# Nanobody variants against a ChsH2 OB-fold protein

The target is a ChsH2 C-terminal OB-fold domain-containing protein from Variovorax.

Target sequence: MTSTPDAARSPRALFLAALAEGRLAYQFDHGAGRAVFPPQAVGPGGRPSELEWRTSRGEGTVHACTEVQRRDGAFNIALVDLDEGFRMMATVVDAAPGALRIGLRVAARIEPWNDAHRVVFGALA

Starting nanobody, numbered sequentially along the chain: QLQLVESGGGLVQAGGSMRLSCAASRNYLFYWMGWHRQAPGKQRELVAKIDFDGTDYADSVKGRFTISRDNTKNTVYLQMNSLKVEDTAVYYCAAQLGSGKAPYWGQGTQVTVSS

Structure prediction before any mutation:
């Protein structure tokens, strides 16, 4: 982005706005030749003008996962590798008992959370 | 579990219009969503689909039907104009979560076009 009408909007604000529109945004750094997540002002290529905003199809693979115990029950935290070449942390939902494992194929789901939106992942059937 | 629920079907005169809706119970980033139809004694056929790259239509409905999607409501629509008796069928919503996976299907909604 070389300019916007609201030049003060942060990469995080743009990402959250995309989620509210039902899109999982990420960036591609043409200087480094790779996807970037979380969104940044300057990517590993060092030139802000070479960051391109893109929308993920939301398909990915569990890279790592762990169960976390809480007073209201257990939930999981997973690192998911999106097919576009970036990784993000999220909870995997709607998986059959025992199905969550490294290598599980998943699809992104956007849901309301704390007056905003968040991404979770469901197992691909 | 993911469910697709169609609405908006019914009886309409030839030349009329009708809008079908399909709501998904989960707001997944579907690979594609779309509509198929099945007339009595015929195979189910694609009517329209929408994916990341755009829309696609069966030749028999081009210029008459429009598919659209509201990602904020997780809903896909089929606007059907200039309806013909030949459009009479059960219309099914379909959505694919990932490439290479079998699509999910709704229960279907009847569209009947009278002359």
């Amino acid at each position: 982005m070389t300019s916007t009408p609201d030049a003060a909007r942060s990469p995080r604000a743009l990402f959250l706005a995309a989620l509210a529109e039902g899109r999982l945004a990420y960036q591609f750094d043409h200087g480094a030749g790779r996807a970037v997540f979380p969104p940044q002002a300057v990517g590993p290529g060092g030139r802000p003008s070479e960051l391109e905003w893109r929308t993920s199809r939301g398909e990915g693979t569990v890279h790592a996962c762990t169960e976390v115990q809480r007073r209201d029950g257990a939930f999981n935290i997973a690192l998911v590798d999106l097919d576009e070449g970036f990784r993000m942390m999220a909870t995997v939902v709607d998986a059959a008992p025992g199905a969550l494992r490294i290598g599980l194929r998943v699809a992104a789901r956007i849901e309301p959370w704390n007056d905003a939106h968040r991404v979770v992942f469901g197992a691909l059937a | 579990q993911l469910q697709l629920v169609e609405s908006g079907g019914g009886l309409v005169q030839a030349g009329g219009s009708m809008r079908l809706s399909c709501a998904a119970s989960r707001n997944y980033l579907f690979y594609w969503m779309g509509w198929h139809r099945q007339a009595p004694g015929k195979q189910r056929e694609l009517v329209a689909k929408i994916d990341f790259d755009g829309t696609d239509y069966a030749d028999s409905v081009k210029g008459r039907f429009t598919i659209s999607r509201d990602n904020t409501k997780n809903t896909v629509y089929l606007q059907m104009n200039s309806l013909k008796v030949e459009d009479t069928a059960v219309y099914y919503c379909a959505a694919q979560l990932g490439s290479g996976k079998a699509p999910y299907w709704g229960q279907g909604t009847q569209v009947t076009v009278s002359s």

All structures and changes in binding described here are computed predictions, with no measurement to confirm them.

## Step 1: Y31I

After Y31I, the predicted affinity for the target is higher. The binder's Tyr31, in CDR1, rests against target Arg57, whereas the smaller isoleucine only grazes target Glu59. Meanwhile Ser99, in the binder's CDR3, gains a side-chain hydrogen bond to that same glutamate. The benefit may therefore be indirect, with removal of the ring letting CDR3 settle more favorably. This variant becomes the running best.

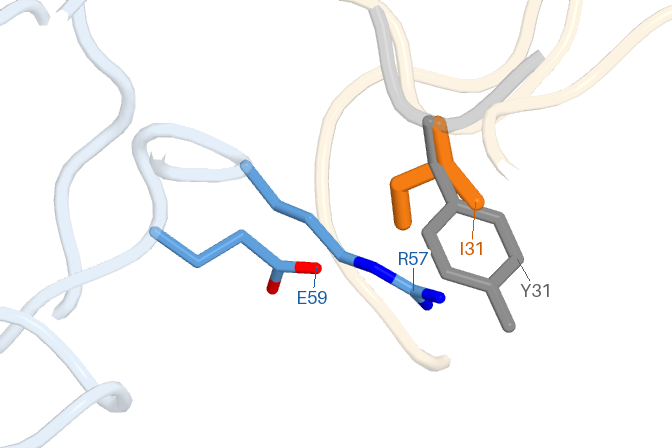
Y31I near target Arg57 and Glu59, with the old side chain in gray, the new one in orange and target residues in blue. Only one of the repeated predictions is pictured each time, with dashes for its possible hydrogen bonds; a bond that most other predictions lack is treated as absent in the text.

## Step 2: S99P

With S99P, predicted binding deteriorates sharply versus the running best. The binder's Ser99 hydrogen-bonds to target Glu59 through both its backbone and its hydroxyl, and the proline variant has no reliable bound structure. Proline has neither a backbone NH nor a hydroxyl to offer a carboxylate, which probably explains the loss. Ser99 stays.

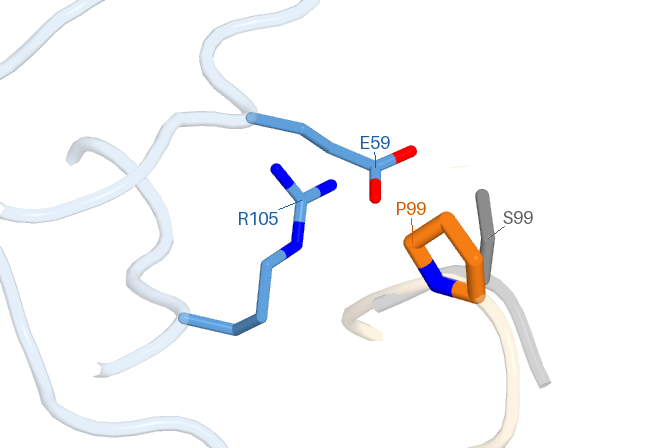
S99P laid onto the earlier design's pose, with target Glu59 and Arg105.

## Step 3: N27F

The model says N27F greatly weakens the interface. Asn27 in CDR1 hydrogen-bonds to the backbone of target Ile110, using its own backbone as well as its side-chain amide. With phenylalanine, the binder cannot be placed with confidence. The ring cannot replace the amide's bond, and its bulk may also push the backbones apart. Asn27 is kept.

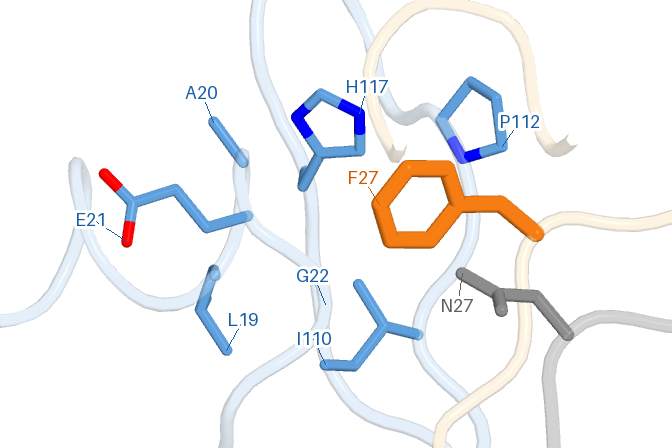
N27F with target residues including Ala20, Glu21, Ile110 and Pro112.

## Step 4: L97M

After L97M, the computed affinity is lower. Leu97 in CDR3 sits against target Ala107 and Leu124, while methionine keeps only the Leu124 contact. Both side chains are hydrophobic, so shape is the likely issue: branched leucine seems to cover this small patch better than a flexible, linear chain. The running best is unchanged.

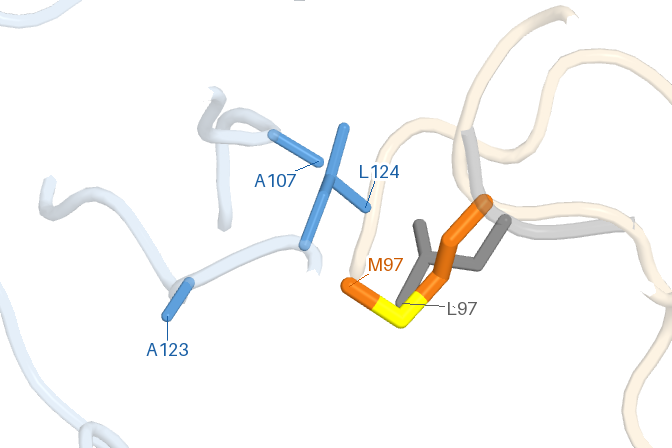
L97M beside target Ala107, Ala123 and Leu124.

## Step 5: S99T

With S99T, modelled binding falls below that of the running best. Threonine at this CDR3 position makes the same backbone and side-chain hydrogen bonds to target Glu59 as serine, so the contacts do not explain the drop. The extra methyl might restrict the loop, but that is a guess. Serine remains.

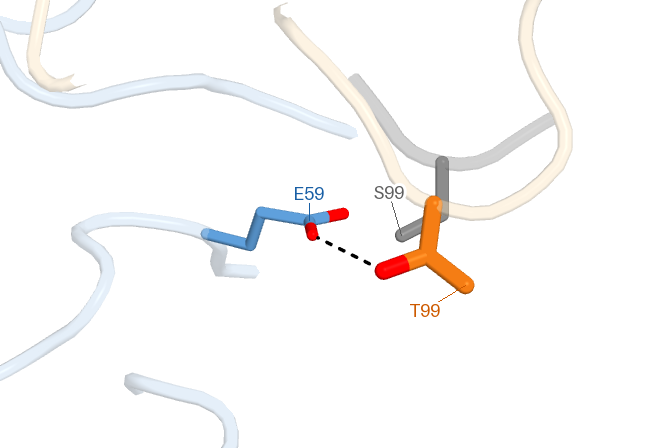
S99T next to target Glu59.

## Step 6: L97Y

The model predicts that L97Y severely weakens the interface. The binder's Leu97 fits against target Ala107 and Leu124, but no convincing complex emerges with tyrosine. A long, rigid ring with a polar tip may simply not fit there. Together with L97M, this suggests a preference for a compact aliphatic side chain, and leucine stays.

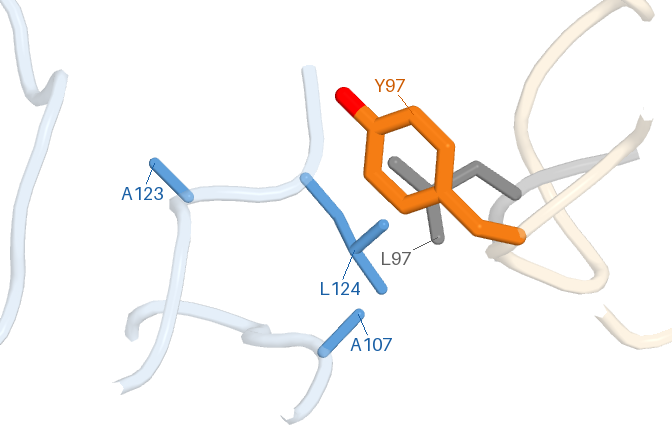
L97Y with target Ala107, Ala123 and Leu124.

## Step 7: Y28V

After Y28V, the expected affinity is much lower. In the running best, Tyr28 of CDR1 lies against target Ala107, Ala108, Arg109 and Gly122 and hydrogen-bonds to target Asp94. The valine variant has no dependable binding position. Valine is presumably too short to span that surface, and it has no hydroxyl for the aspartate. The mutation is dropped.

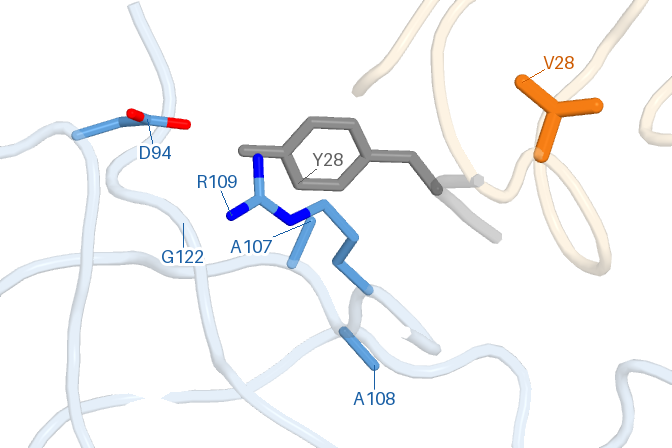
Y28V overlaid on the earlier design's pose, with target Asp94, Ala107, Ala108, Arg109 and Gly122.

## Step 8: L29T

With L29T, predicted binding falls far below that of the running best. Leu29 in CDR1 nestles among target Arg57, Ala108 and Ile110, and its backbone hydrogen-bonds to that of Ala108. Threonine leaves the binder's placement uncertain. It is shorter and brings a hydroxyl into what looks like a site for nonpolar packing, and either could be costly. Leu29 carries forward.

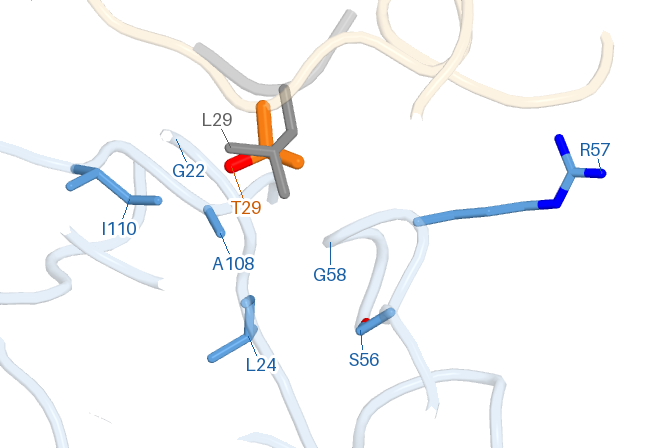
L29T among target residues including Leu24, Arg57, Ala108 and Ile110.

## Step 9: Y28E

The model says Y28E weakens the interface drastically. No trustworthy complex is found once the binder's Tyr28 ring is gone from the target surface around Ala107 and Arg109. Glutamate could in principle pair with that arginine, but it would also bring a negative charge toward target Asp94, the tyrosine's hydrogen-bond partner. Lost packing is a likely cause, perhaps compounded by repulsion. Tyrosine is retained.

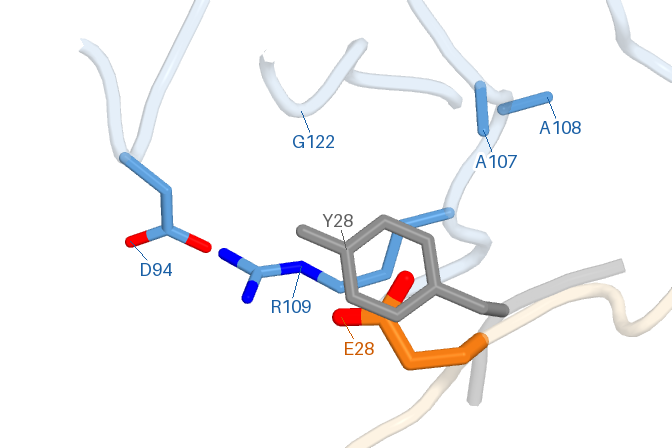
Y28E laid onto the earlier design's pose, near target Asp94, Ala107, Arg109 and Gly122.

## Step 10: K101P

After K101P, the predicted affinity is far lower. Lys101 in CDR3 leans on Ala125, the last residue of the target sequence, and hydrogen-bonds to its backbone. The proline variant has no well-defined bound arrangement. Proline cannot donate a hydrogen bond and may also reshape the loop, and this step cannot separate those effects. Lys101 stays.

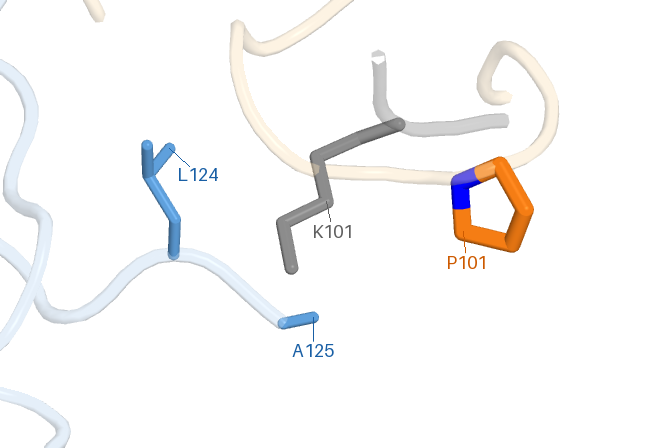
K101P superimposed on the earlier design's pose, with target Leu124 and Ala125.

## Step 11: D53Y

With D53Y, computed binding deteriorates steeply versus the running best. Asp53 in CDR2 forms a salt bridge with target Arg57, while the tyrosine variant cannot be positioned reliably. Aromatic rings can stack on arginine, but here a ring seems a poor substitute for a small, negatively charged side chain. Aspartate is kept.

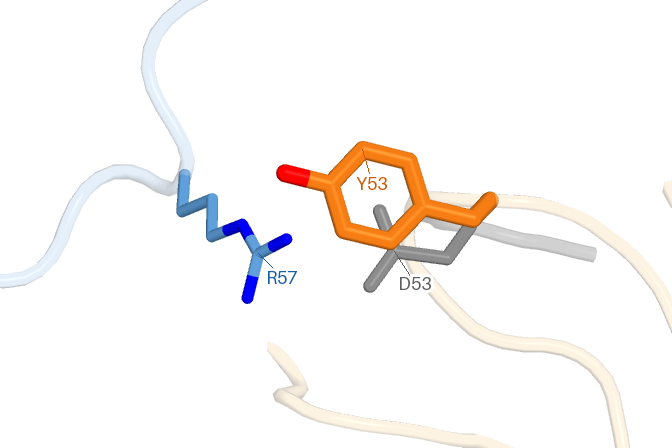
D53Y laid onto the earlier design's pose, beside target Arg57.

## Step 12: Y104S

According to the model, Y104S greatly weakens the interface. Tyr104 in CDR3 has no persistent contact with the target, yet the serine variant yields no credible complex, so direct contacts do not account for the result. The ring may help support CDR3 from within the nanobody. The running best keeps it.

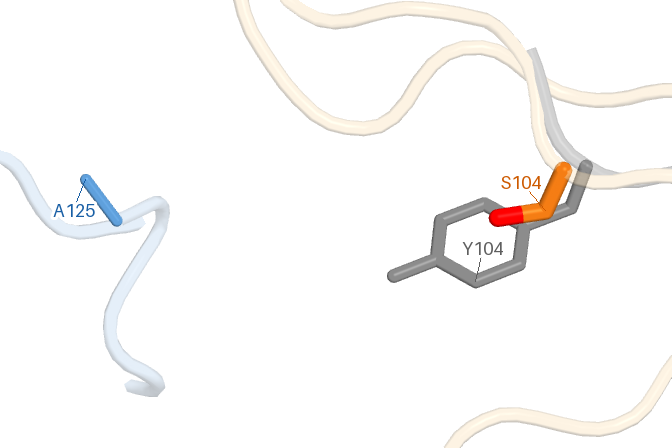
Y104S shown with target Ala125.

## Step 13: Y28Q

After Y28Q, the modelled affinity is much lower. Glutamine could in theory replace the hydrogen bond from the binder's Tyr28 to target Asp94, but the prediction settles on no clear binding mode. Since this neutral residue also fares badly, charge alone is unlikely to explain Y28E. The missing ring is the common factor, and Tyr28 remains.

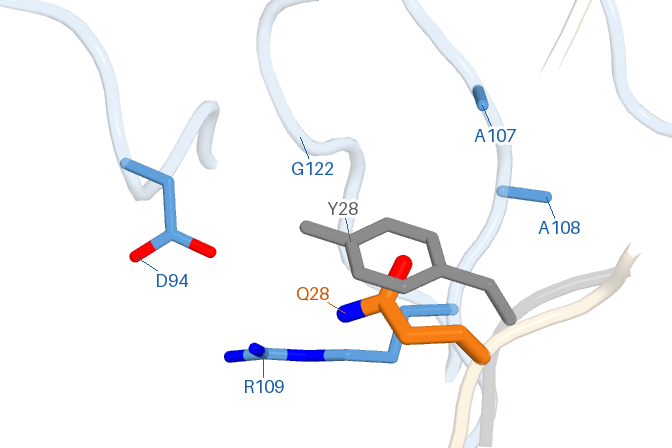
Y28Q overlaid on the earlier design's pose, with target Asp94, Ala107, Arg109 and Gly122.

## Step 14: R26W

With R26W, predicted binding improves over the running best. Arg26 in CDR1 forms a salt bridge with target Asp94, but it also lies against target Arg109, putting like charges close together. Tryptophan keeps the Arg109 contact and gives up the salt bridge. The side chain of the binder's Asn27 also loses its hydrogen bond to the backbone of target Ile110.

Those losses are apparently outweighed by removing the repulsion and offering the arginine a broad aromatic face. R26W joins Y31I in the running best.

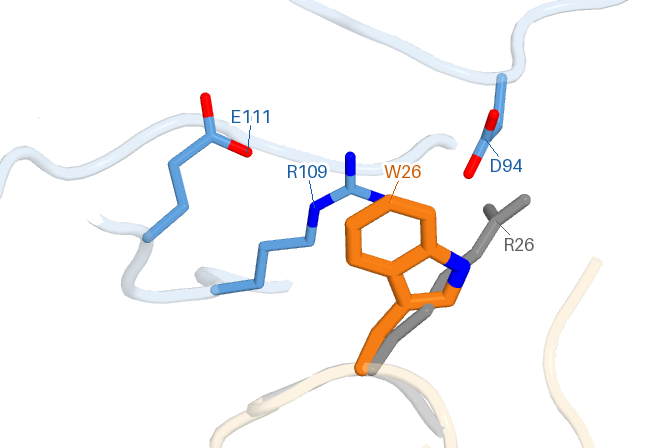
R26W with target Asp94, Arg109 and Glu111.

## Step 15: D53W

The model says D53W sharply weakens the interface. The mutation removes the binder's carboxylate that pairs with target Arg57, and the resulting complex is too uncertain to interpret. As with D53Y, lost charge, added bulk or both may be responsible. A neighboring arginine is evidently not enough to make a site suit tryptophan. Asp53 stays.

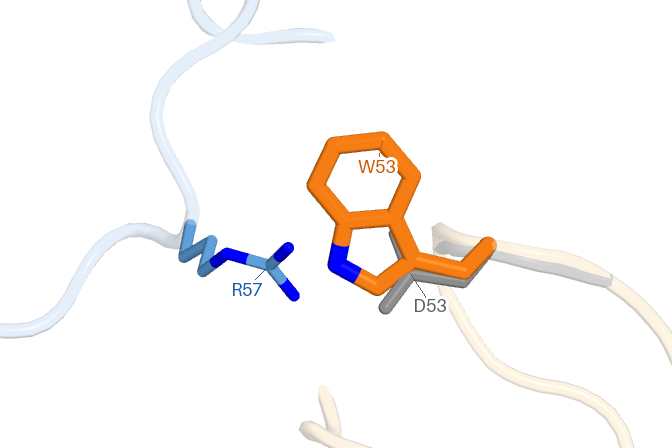
D53W superimposed on the earlier design's pose, near target Arg57.

## Step 16: Y28M

After Y28M, the expected affinity is far lower. The binder's Tyr28 now hydrogen-bonds to target Arg109 as well as Asp94, while still covering the surface around target Ala107 and Gly122. Methionine gives no reliable bound structure. It is fairly large and hydrophobic, which suggests that the site also depends on tyrosine's flat shape or its hydroxyl. The mutation is set aside.

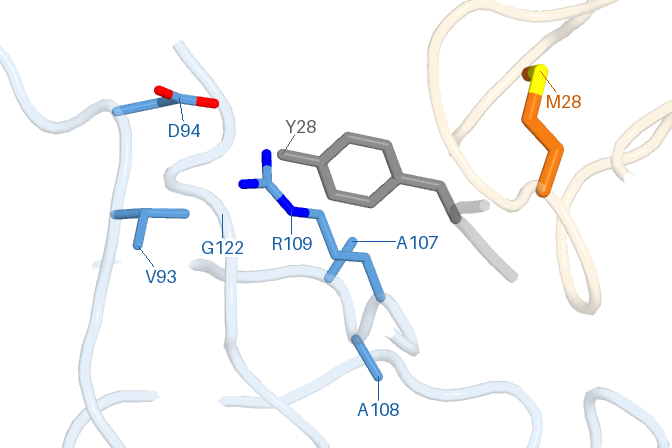
Y28M laid onto the earlier design's pose, with target Val93, Asp94, Ala107, Arg109 and Gly122.

## Step 17: L29M

With L29M, computed binding deteriorates versus the running best. At this stage the binder's Leu29 touches target Arg57 and Ala108, but no longer Ile110. Methionine preserves those remaining contacts and the backbone hydrogen bond, and also reaches target Leu24 and Gly58. The wider reach does not explain a loss, though a flexible, unbranched chain may fit less snugly or cost more to hold still. Methionine is not carried forward.

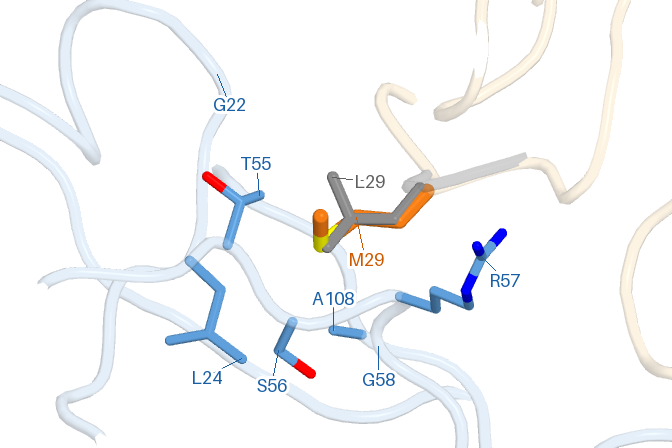
L29M among target residues including Leu24, Arg57, Gly58 and Ala108.

## Step 18: Y28R

The model predicts that Y28R severely weakens the interface. The binder's Tyr28 engages both Asp94 and Arg109 of the target, whereas the arginine variant cannot be placed with any certainty. A positive charge might attract the former but would repel the latter. As with the other replacements here, loss of the phenol ring is the simplest explanation. Tyr28 is kept.

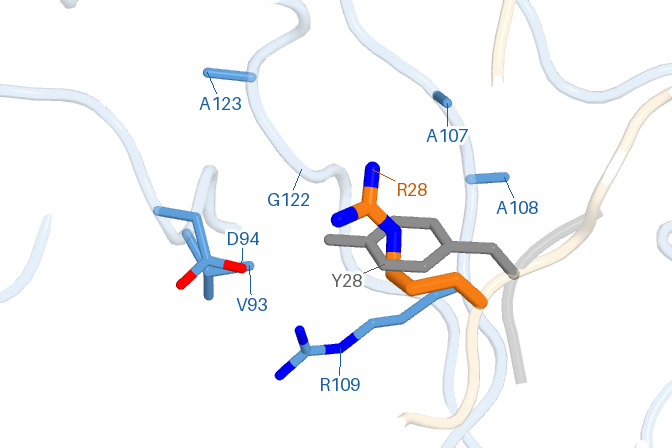
Y28R overlaid on the earlier design's pose, near target Asp94, Ala107, Arg109 and Gly122.

## Step 19: L29I

After L29I, the predicted affinity for the target is higher. Like leucine, the binder's Ile29 contacts target Arg57 and Ala108 and holds the backbone hydrogen bond to Ala108. It also restores contact with target Ile110. Threonine shares its branching and methionine its hydrophobicity, yet both fare worse than leucine, so the site appears to favor a side chain that is both branched and fully nonpolar. L29I enters the running best.

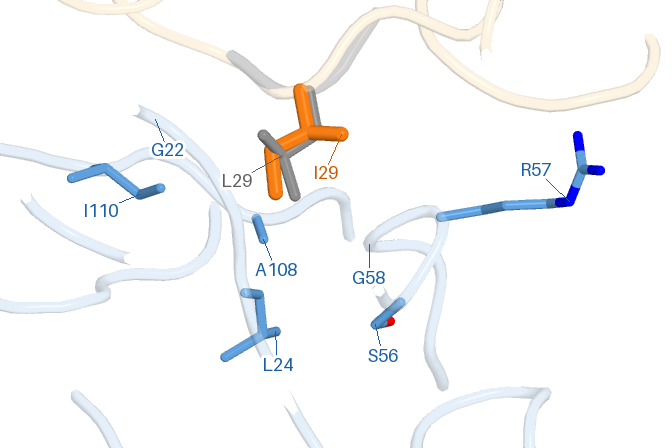
L29I with target residues including Leu24, Arg57, Ala108 and Ile110.

## The best design overall

The best variant combines R26W, L29I and Y31I. It is predicted to bind far better than the starting nanobody, although confidence in its modelled interface is only moderate.

Final sequence: QLQLVESGGGLVQAGGSMRLSCAASWNYIFIWMGWHRQAPGKQRELVAKIDFDGTDYADSVKGRFTISRDNTKNTVYLQMNSLKVEDTAVYYCAAQLGSGKAPYWGQGTQVTVSS

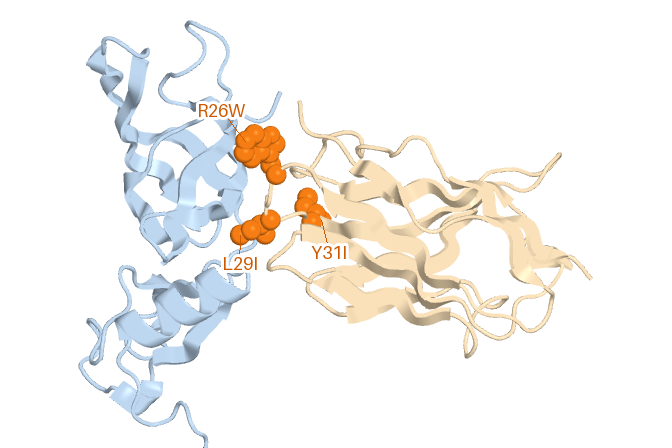
The whole final complex, with the target in pale blue, the binder in pale orange and the side chains that differ from the start as orange spheres.

## What this target wants from a binder

The predictions favor a CDR1 that runs along the target strand from Ala107 to Ile110, held by backbone hydrogen bonds from binder positions 27 and 29. At position 26 they prefer tryptophan to a positive charge against target Arg109, and at 27 asparagine to a bulky ring. The binder's Tyr28 covers the strand and bonds to target Asp94, and every replacement tried is far worse, though none is aromatic. Position 29 does best with branched, nonpolar isoleucine, which also outperforms tyrosine at 31.

In CDR3, the predictions favor Leu97 against target Ala107 and Leu124, a small hydrogen-bond donor in Ser99 for target Glu59, and Lys101 reaching the backbone of target Ala125. They also favor keeping the binder's Asp53 and Tyr104, even though neither shows a steady target contact in the final model. The binder's Phe52 and Thr72 touch target Arg57 and Glu21 respectively, but their importance is untested.

On this evidence, the things to avoid in the binder are proline at 99 or 101, aromatic bulk at 27, 53 or 97, a short polar residue at 29, and loss of the ring at 28 or 104. Even conservative changes, such as methionine at 29 or 97 and threonine at 99, are predicted to cost affinity.